Fitting a nanobody to the Alistipes Arm DNA-binding domain

This site on the Arm DNA-binding domain-containing protein from Alistipes poses a mixed chemical problem. A strand and its nearby loops offer backbone hydrogen bonds and charges of both signs, while an adjacent helix presents hydrophobic and polar side chains. A binder has to complement both surfaces at once.

Target sequence: MKRTTFSVVFFCKKTKLTKKGTAPIYARITTSGRSTEIYTQCRIEPEHWNQRLERCMLRDPVSTQINGILATYRTNILAAYG

Starting nanobody: QVQLQESGGGLVQAGGSLRLSCAASGRTSSINVAGWFRQAPGTEREFVAAIIIIFGITYYADSVKGRFTISIDKAKNTVYLQMNSLKPEDTAVYYCAAAEELYTRSWAKYWGQGTQVTVSS

In silico complex, binder last:
């Protein structure tokens, strides 16, 4: 039996960095080798983004809210797949 | 130019409920994030809840999770905060907030004038 693969990865798209020093956070959704990207409506300064952990490393209230919003995106995307 | 107008505040006994409304007017097509903040006397304004409008993605402060629900009626350009199981600690001026995007240096671009919620014991 062969199982389909599914992943959700959040990343900071540094190629879209603005003069204000922020870049947009996207979700990359991959299903059986095919990918799509959605914009999360969140931006972050790339120097504060940890790609391994997929989160903002600052501890201020707004960064905490962004990390919580990304967790909610992940939950909802996984629920829709499943 | 976006204007935000809150309503629905008032006096309520502990354990009670209130529903706040925030009507948006003006150039609302660029608004993608909405939320609620609150401020009690002698404290800093604190985050309560947010919604990513297009996807309905919500996030809540730990102190209100499970008791408050943020929602939106896109046709009316109106954001709601349903507040259940209210506690005296919820007493504050509640502010509606809106933004084009959420980012680490600045949450909200537009603010309402606030509505008072008072929860008596």
């Amino acid at each position: 039996m062969k199982r389909t693969t599914f992943s959700v990865v959040f990343f900071c798209k540094k190629t879209k960095l603005t003069k204000k020093g922020t870049a947009p956070i996207y979700a990359r959704i991959t299903t059986s080798g095919r990918s799509t990207e959605i914009y999360t409506q969140c931006r972050i300064e790339p120097e504060h983004w940890n790609q391994r952990l997929e989160r903002c490393m600052l501890r201020d209230p707004v960064s905490t809210q962004i990390n919580g919003i990304l967790a909610t995106y992940r939950t909802n995307i996984l629920a829709a797949y499943g | 130019q976006v204007q935000l107008q809150e309503s629905g505040g008032g006096l309520v006994q502990a354990g009670g409920s209130l529903r706040l409304s925030c009507a948006a007017s003006g150039r609302t097509s660029s608004i993608n994030v909405a939320g609620w903040f609150r401020q009690a006397p002698g404290t800093e304004r604190e985050f309560v809840a947010a919604i990513i409008i297009i996807f309905g993605i919500t996030y809540y402060a730990d102190s209100v999770k499970g008791r408050f629900t943020i929602s939106i009626d896109k046709a009316k350009n109106t954001v709601y905060l349903q507040m259940n199981s209210l506690k005296p600690e919820d007493t504050a001026v509640y502010y509606c907030a809106a933004a084009e995007e959420l980012y680490t240096r600045s949450w909200a671009k537009y603010w309402g004038q606030g509505t008072q919620v008072t929860v008596s014991s």

Residues are numbered sequentially along each chain, without an antibody numbering scheme. Nothing here has been measured: all structures and effects on binding are model predictions.

The starting design, our first lead, lays CDR2 along the target helix from Q65 to N76. CDR3 runs beside the target strand, where the binder's L102 forms backbone hydrogen bonds with target Q41 and R43. Each trial makes one or more replacements in the current lead and is compared with it.

Trial 1. With E101W and T104E in CDR3, predicted affinity is much lower. Binder E101 had a hydrogen bond to target Y39 and a salt bridge to R43, while T104 rested against target I44. The variant has no reliable pose, so its contacts are unknown. Losing the acid beside R43, or adding one near target E45, could be responsible. The starting design remains the lead.

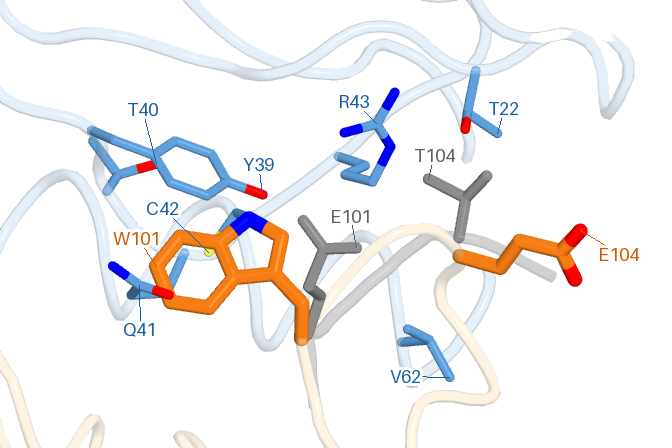
T104E and E101W laid onto the earlier pose near target Y39, Q41 and R43, with old side chains gray, new ones orange and target residues blue. In every panel, a dashed line is a polar contact in that particular model; the text counts only contacts that most of the models share.

Trial 2. E101D and Y103D, both in CDR3, have a positive predicted effect. D101 keeps the hydrogen bond to target Y39 but gives up its salt bridge to R43. Where Y103 only leaned on that arginine, D103 forms salt bridges with target R43 and K20 and a hydrogen bond to T22. An acid plausibly suits this basic patch, though neither replacement is isolated. Both are carried forward.

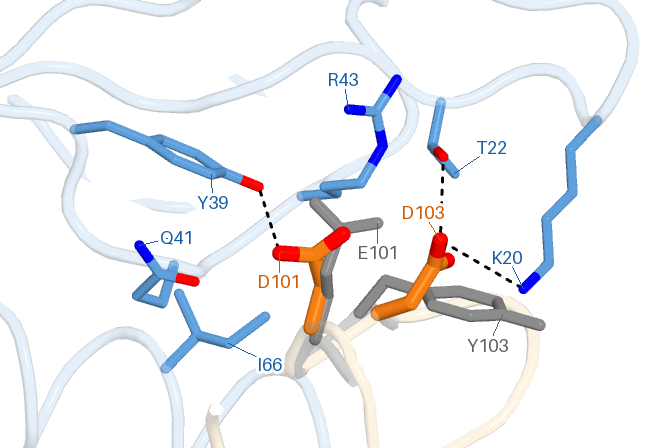
Y103D and E101D with target K20, T22, Y39 and R43.

Trial 3. Combining I57P in CDR2 with S106G in CDR3 raises predicted affinity. Proline keeps isoleucine's contacts with target T72 and Y73 but not N76, and binder T58 regains a backbone hydrogen bond to T72 that was lost in trial 2. S106 only grazed target K20, and glycine has no stable contact. Altered loop geometry may explain the gain. This variant becomes the current lead.

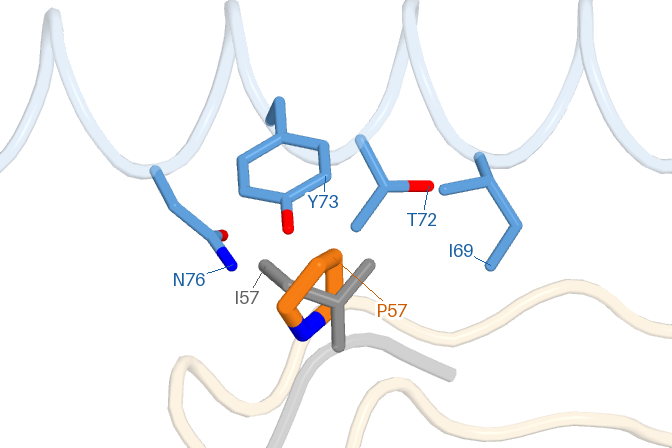
I57P with target I69, T72, Y73 and N76.

Trial 4. For L102T with D103N, the predicted effect is strongly negative. In the lead, L102 pairs with the target strand and nestles against target C42, I66 and I69, while D103 engages K20 and R43. The variant cannot be placed with confidence. Threonine offers less hydrophobic surface and asparagine has no charge, so CDR3 may lose two kinds of anchor together. Neither is kept.

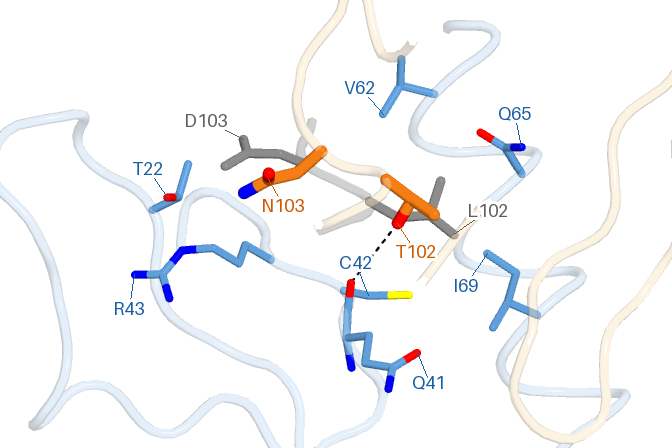
L102T and D103N with target T22, C42, R43 and I69.

Trial 5. The CDR2 replacements F55L and Y59F give much lower predicted affinity. Leucine still touches target Y73, as phenylalanine did. F59, however, keeps only Q65 from tyrosine's contacts with target Q65, G68 and I69. CDR2 appears less well seated on the helix, and new CDR3 contacts with target K20 do not compensate. The lead is unchanged.

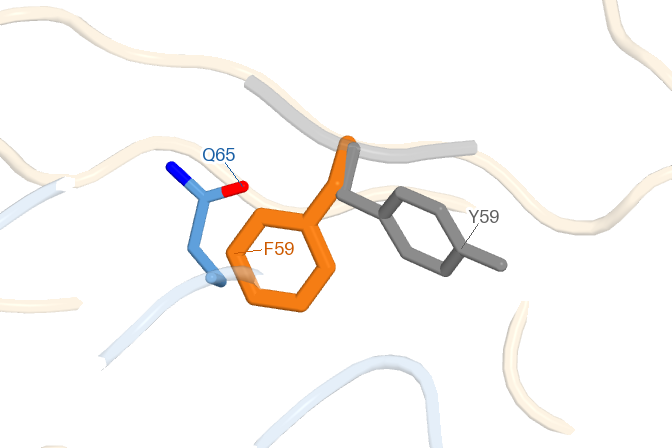
Y59F beside target Q65, with the old binder laid onto the new pose.

Trial 6. Y59W and D103A together lower predicted affinity sharply. Tryptophan reaches target Q65 and I69 but not G68, and binder P57 and T58 lose hold of target T72. Alanine cannot make aspartate's salt bridges to target K20 and R43 or its hydrogen bond to T22. Both loops lose contacts, so either replacement could account for the drop. Both are discarded.

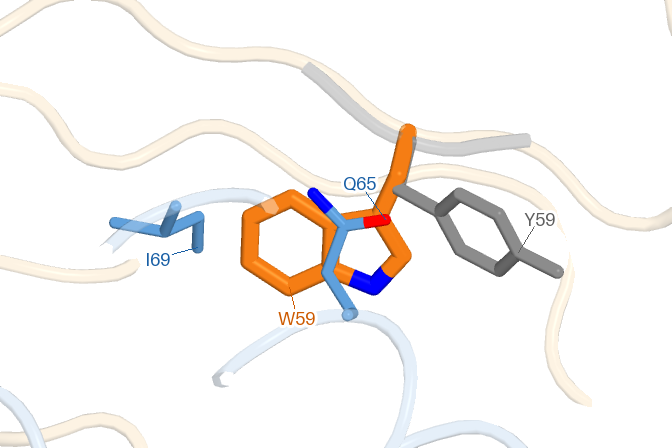
Y59W beside target Q65 and I69, with the old binder laid onto the new pose.

Trial 7. With I53L and P57I in CDR2, predicted affinity is essentially unchanged. Neither residue at 53 makes lasting contact with the target. The restored I57 adds target I69 and N76 to proline's contacts, while binder I52 loses target Y73. Proline therefore seems dispensable, and a longer contact list need not mean a better design. The current lead stays.

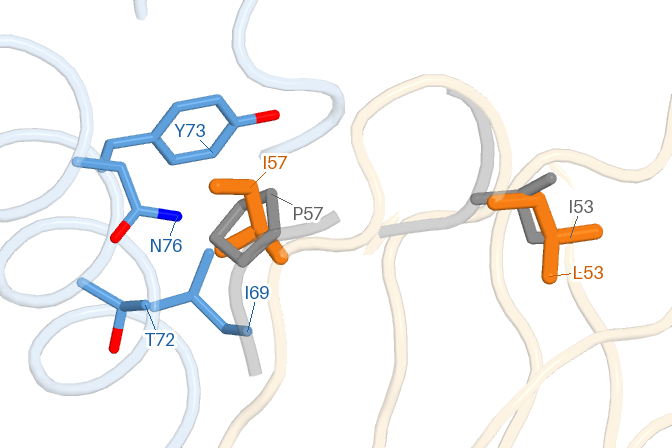
P57I and I53L with target I69, T72, Y73 and N76.

Trial 8. Pairing F55G with P57E has a large negative predicted effect. Glycine removes the ring that met target Y73, and glutamate trades proline's packing against T72 and Y73 for a hydrogen bond to T72. Binder I52 and F47 also lose target contacts. New polar bonds, including some from CDR3, apparently cannot substitute for hydrophobic cover on this helix. The pair is dropped.

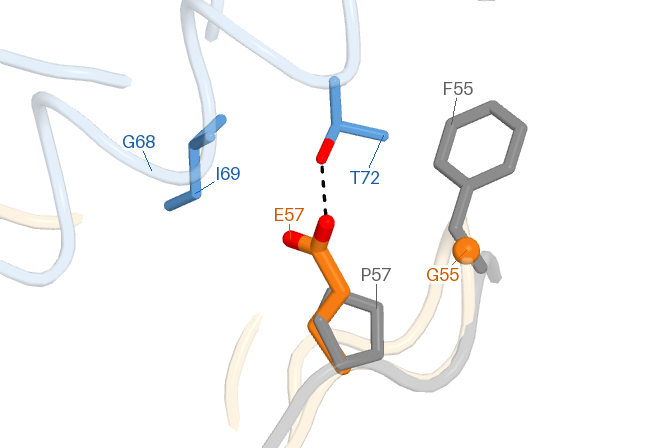
P57E and F55G near target G68, I69 and T72, with the old binder laid onto the new pose.

Trial 9. The predicted effect of T58V, in CDR2, is neutral. Both residues bond to target T72 through their backbone, which probably explains why exchanging the side-chain hydroxyl for a methyl matters little. The lead retains threonine.

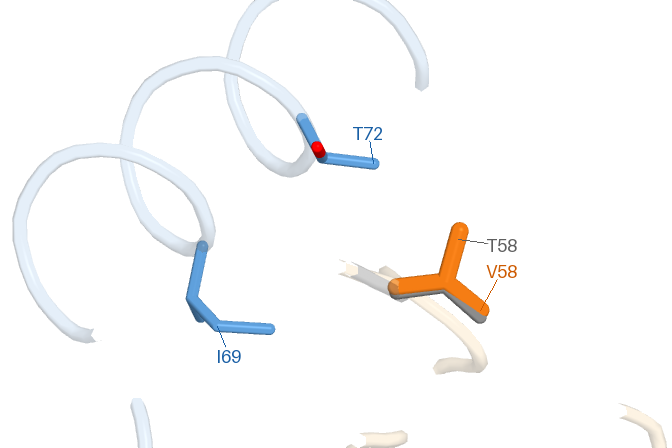
T58V with target I69 and T72.

Trial 10. After T104R in CDR3, predicted affinity is higher. Arginine preserves threonine's backbone pairing with target R43 and its contact with I44. It gives up a hydrogen bond to the backbone of target E45, but reaches L58 and I66 and forms salt bridges with E45 and D60. A long side chain with a positive tip seems well matched to hydrophobic residues bordered by acids. R104 joins the current lead.

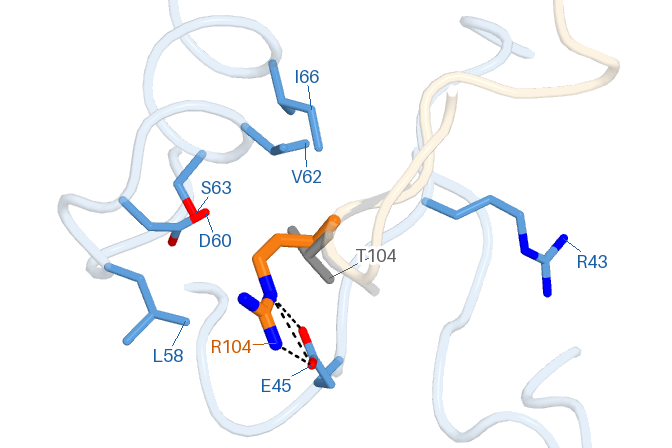
T104R with target R43, E45, L58, D60 and I66.

Trial 11. P57F alone makes predicted affinity much lower. Phenylalanine keeps proline's contacts with target T72 and Y73 and adds N76, so the contacts do not explain the loss. Since isoleucine was tolerated here, the large, rigid ring may fit poorly against the helix. Proline stays.

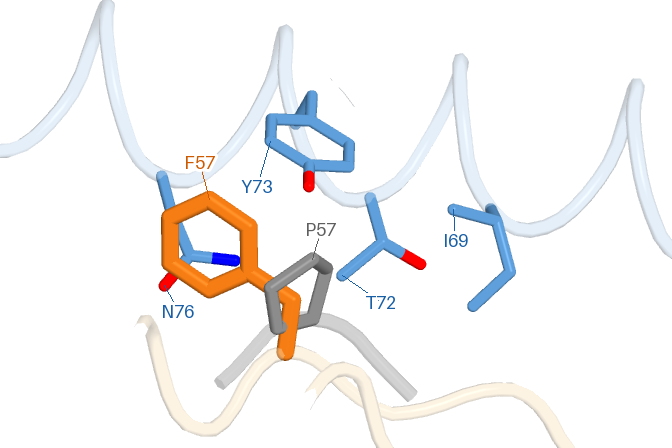
P57F with target I69, T72, Y73 and N76.

Trial 12. D101E and R104T, both returns to starting residues, have a negative predicted effect. E101 recovers its salt bridge to target R43, but binder D103 loses its own. T104 maintains the backbone pairing without arginine's salt bridges to target E45 and D60 or its reach to L58 and I66. Given trial 10, losing arginine probably explains at least part of the decline. The lead stands.

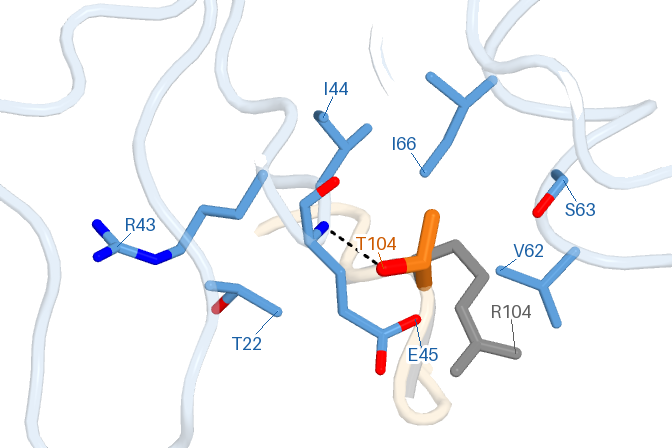
R104T with target R43, I44, E45 and I66.

Trial 13. Predicted affinity is lower with Y59F and R105G. This time F59 retains all of tyrosine's contacts, with target T64, Q65, G68 and I69. Glycine forfeits R105's salt bridge to target E45 and hydrogen bond to the K20 backbone. That is the more visible loss, although the tyrosine hydroxyl may matter too, since Y59F also featured in trial 5. Neither is adopted.

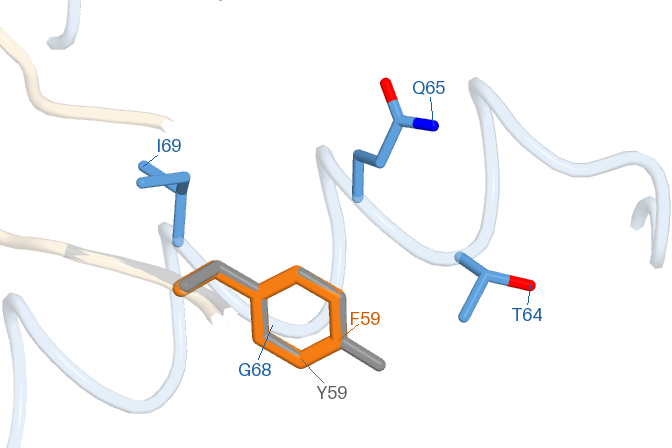
Y59F with target T64, Q65, G68 and I69.

Trial 14. For F55V plus R104V, predicted affinity falls steeply. Valine at 55 still touches target Y73, with a smaller side chain. V104 keeps the backbone pairing and contacts with target I44 and I66, but the salt bridges to E45 and D60 vanish, as does binder D103's to target R43. Lost charge pairing is a likely contributor, perhaps compounded by the missing ring. The lead is retained.

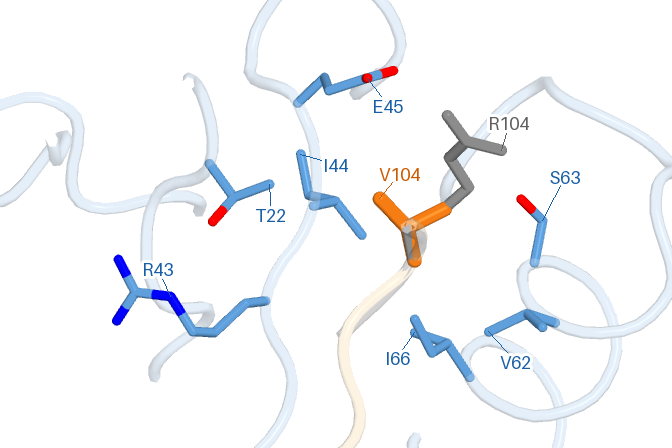
R104V with target R43, I44, E45, S63 and I66.

Trial 15. Y59I with D101L has a negative predicted effect. Isoleucine holds target G68 and I69 but loses tyrosine's contacts with T64 and Q65. Leucine lies against target Y39, Q41 and R43 without aspartate's hydrogen bond to Y39, and binder N32 loses its bond to Q41. Reduced helix coverage and lost polar bonds may both contribute. The variant is set aside.

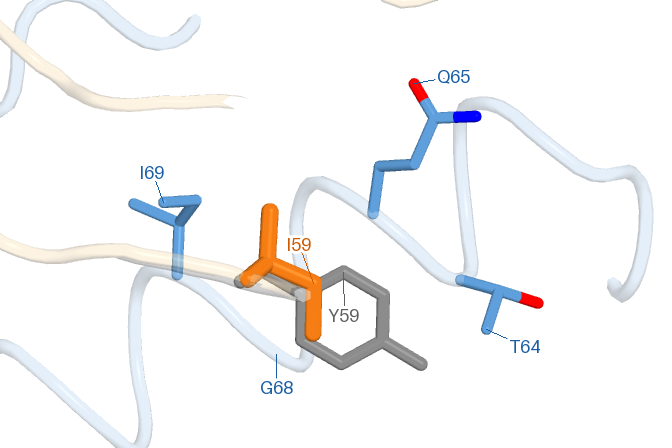
Y59I with target T64, Q65, G68 and I69.

Trial 16. F55Y leaves predicted affinity about where it was. Tyrosine maintains phenylalanine's contact with target Y73 and also touches I38. Either aromatic ring seems to serve here, with no evident benefit from the hydroxyl. The lead keeps phenylalanine.

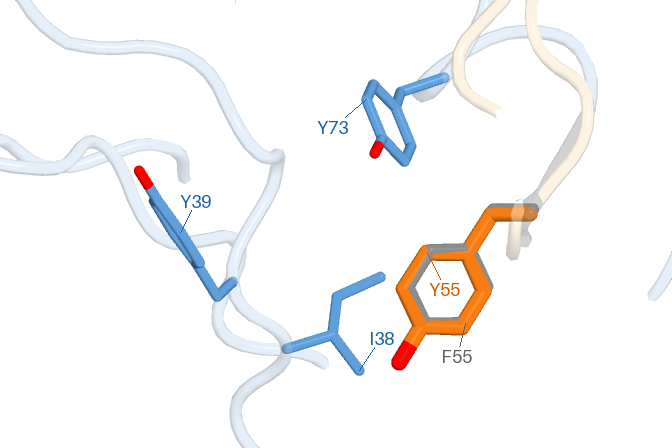
F55Y with target I38, Y39 and Y73.

Trial 17. With P57N and L102I, the predicted effect is strongly negative. Asparagine only brushes target T72 and loses proline's contact with Y73. I102 preserves the strand pairing and contacts with target I66 and I69, but misses C42. Binder I52 and F47 lose contacts as well, while new ones form at target Q41 and T72. A polar residue at 57 or altered branching at 102 may unsettle the fit. Neither is carried forward.

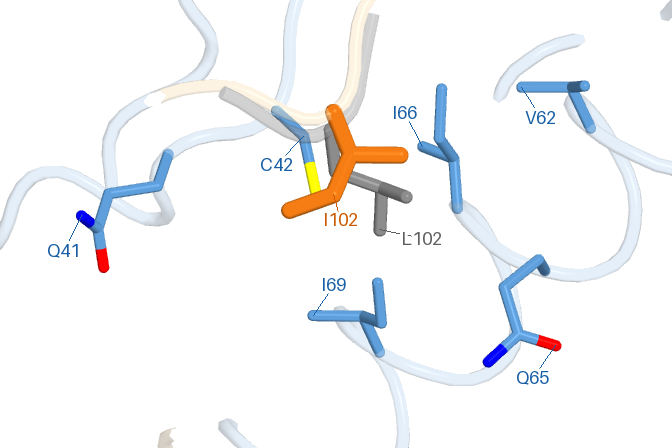
L102I with target Q41, C42, I66 and I69.

The best design is the lead from trial 10, carrying I57P, E101D, Y103D, T104R and S106G. Its predicted affinity is much higher than that of the starting nanobody, and its interface is modelled with confidence.

Final sequence: QVQLQESGGGLVQAGGSLRLSCAASGRTSSINVAGWFRQAPGTEREFVAAIIIIFGPTYYADSVKGRFTISIDKAKNTVYLQMNSLKPEDTAVYYCAAAEDLDRRGWAKYWGQGTQVTVSS

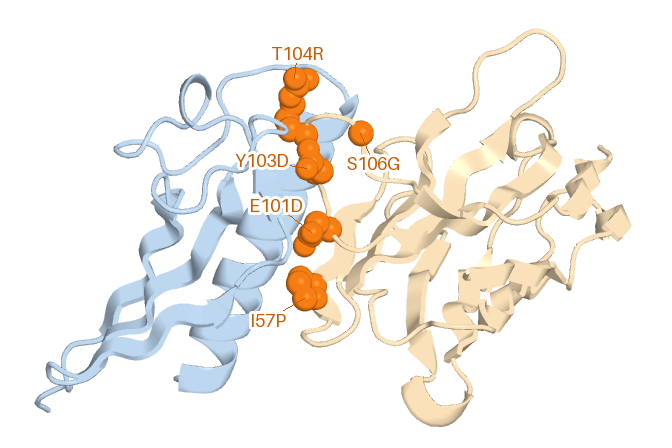
The final complex, with the target pale blue, the binder pale orange and side chains that differ from the start as orange spheres.

For this target, the predictions favor a CDR3 that pairs with the strand at Q41 and R43 and matches the surrounding charges. Binder position 101 suits an acid that bonds to target Y39, 102 a leucine against C42, I66 and I69, and 103 an aspartate beside R43 and T22. Arginine at 104, reaching target E45 and D60, is the only gain traced to a single replacement. Another arginine at 105 also pairs with E45.

Along the target helix, the predictions favor an aromatic ring at binder position 55, proline or isoleucine at 57, and tyrosine at 59, with F47, I52 and W107 supplying contacts that were never varied. Positions 53 and 58 appear to tolerate conservative replacements. Phenylalanine at 57 is the clearest choice to avoid. On weaker evidence from paired replacements, the predictions also disfavor losing the ring at 55, polar residues at 57, replacing Y59 or L102, and removing the charges at 101 and 103 to 105.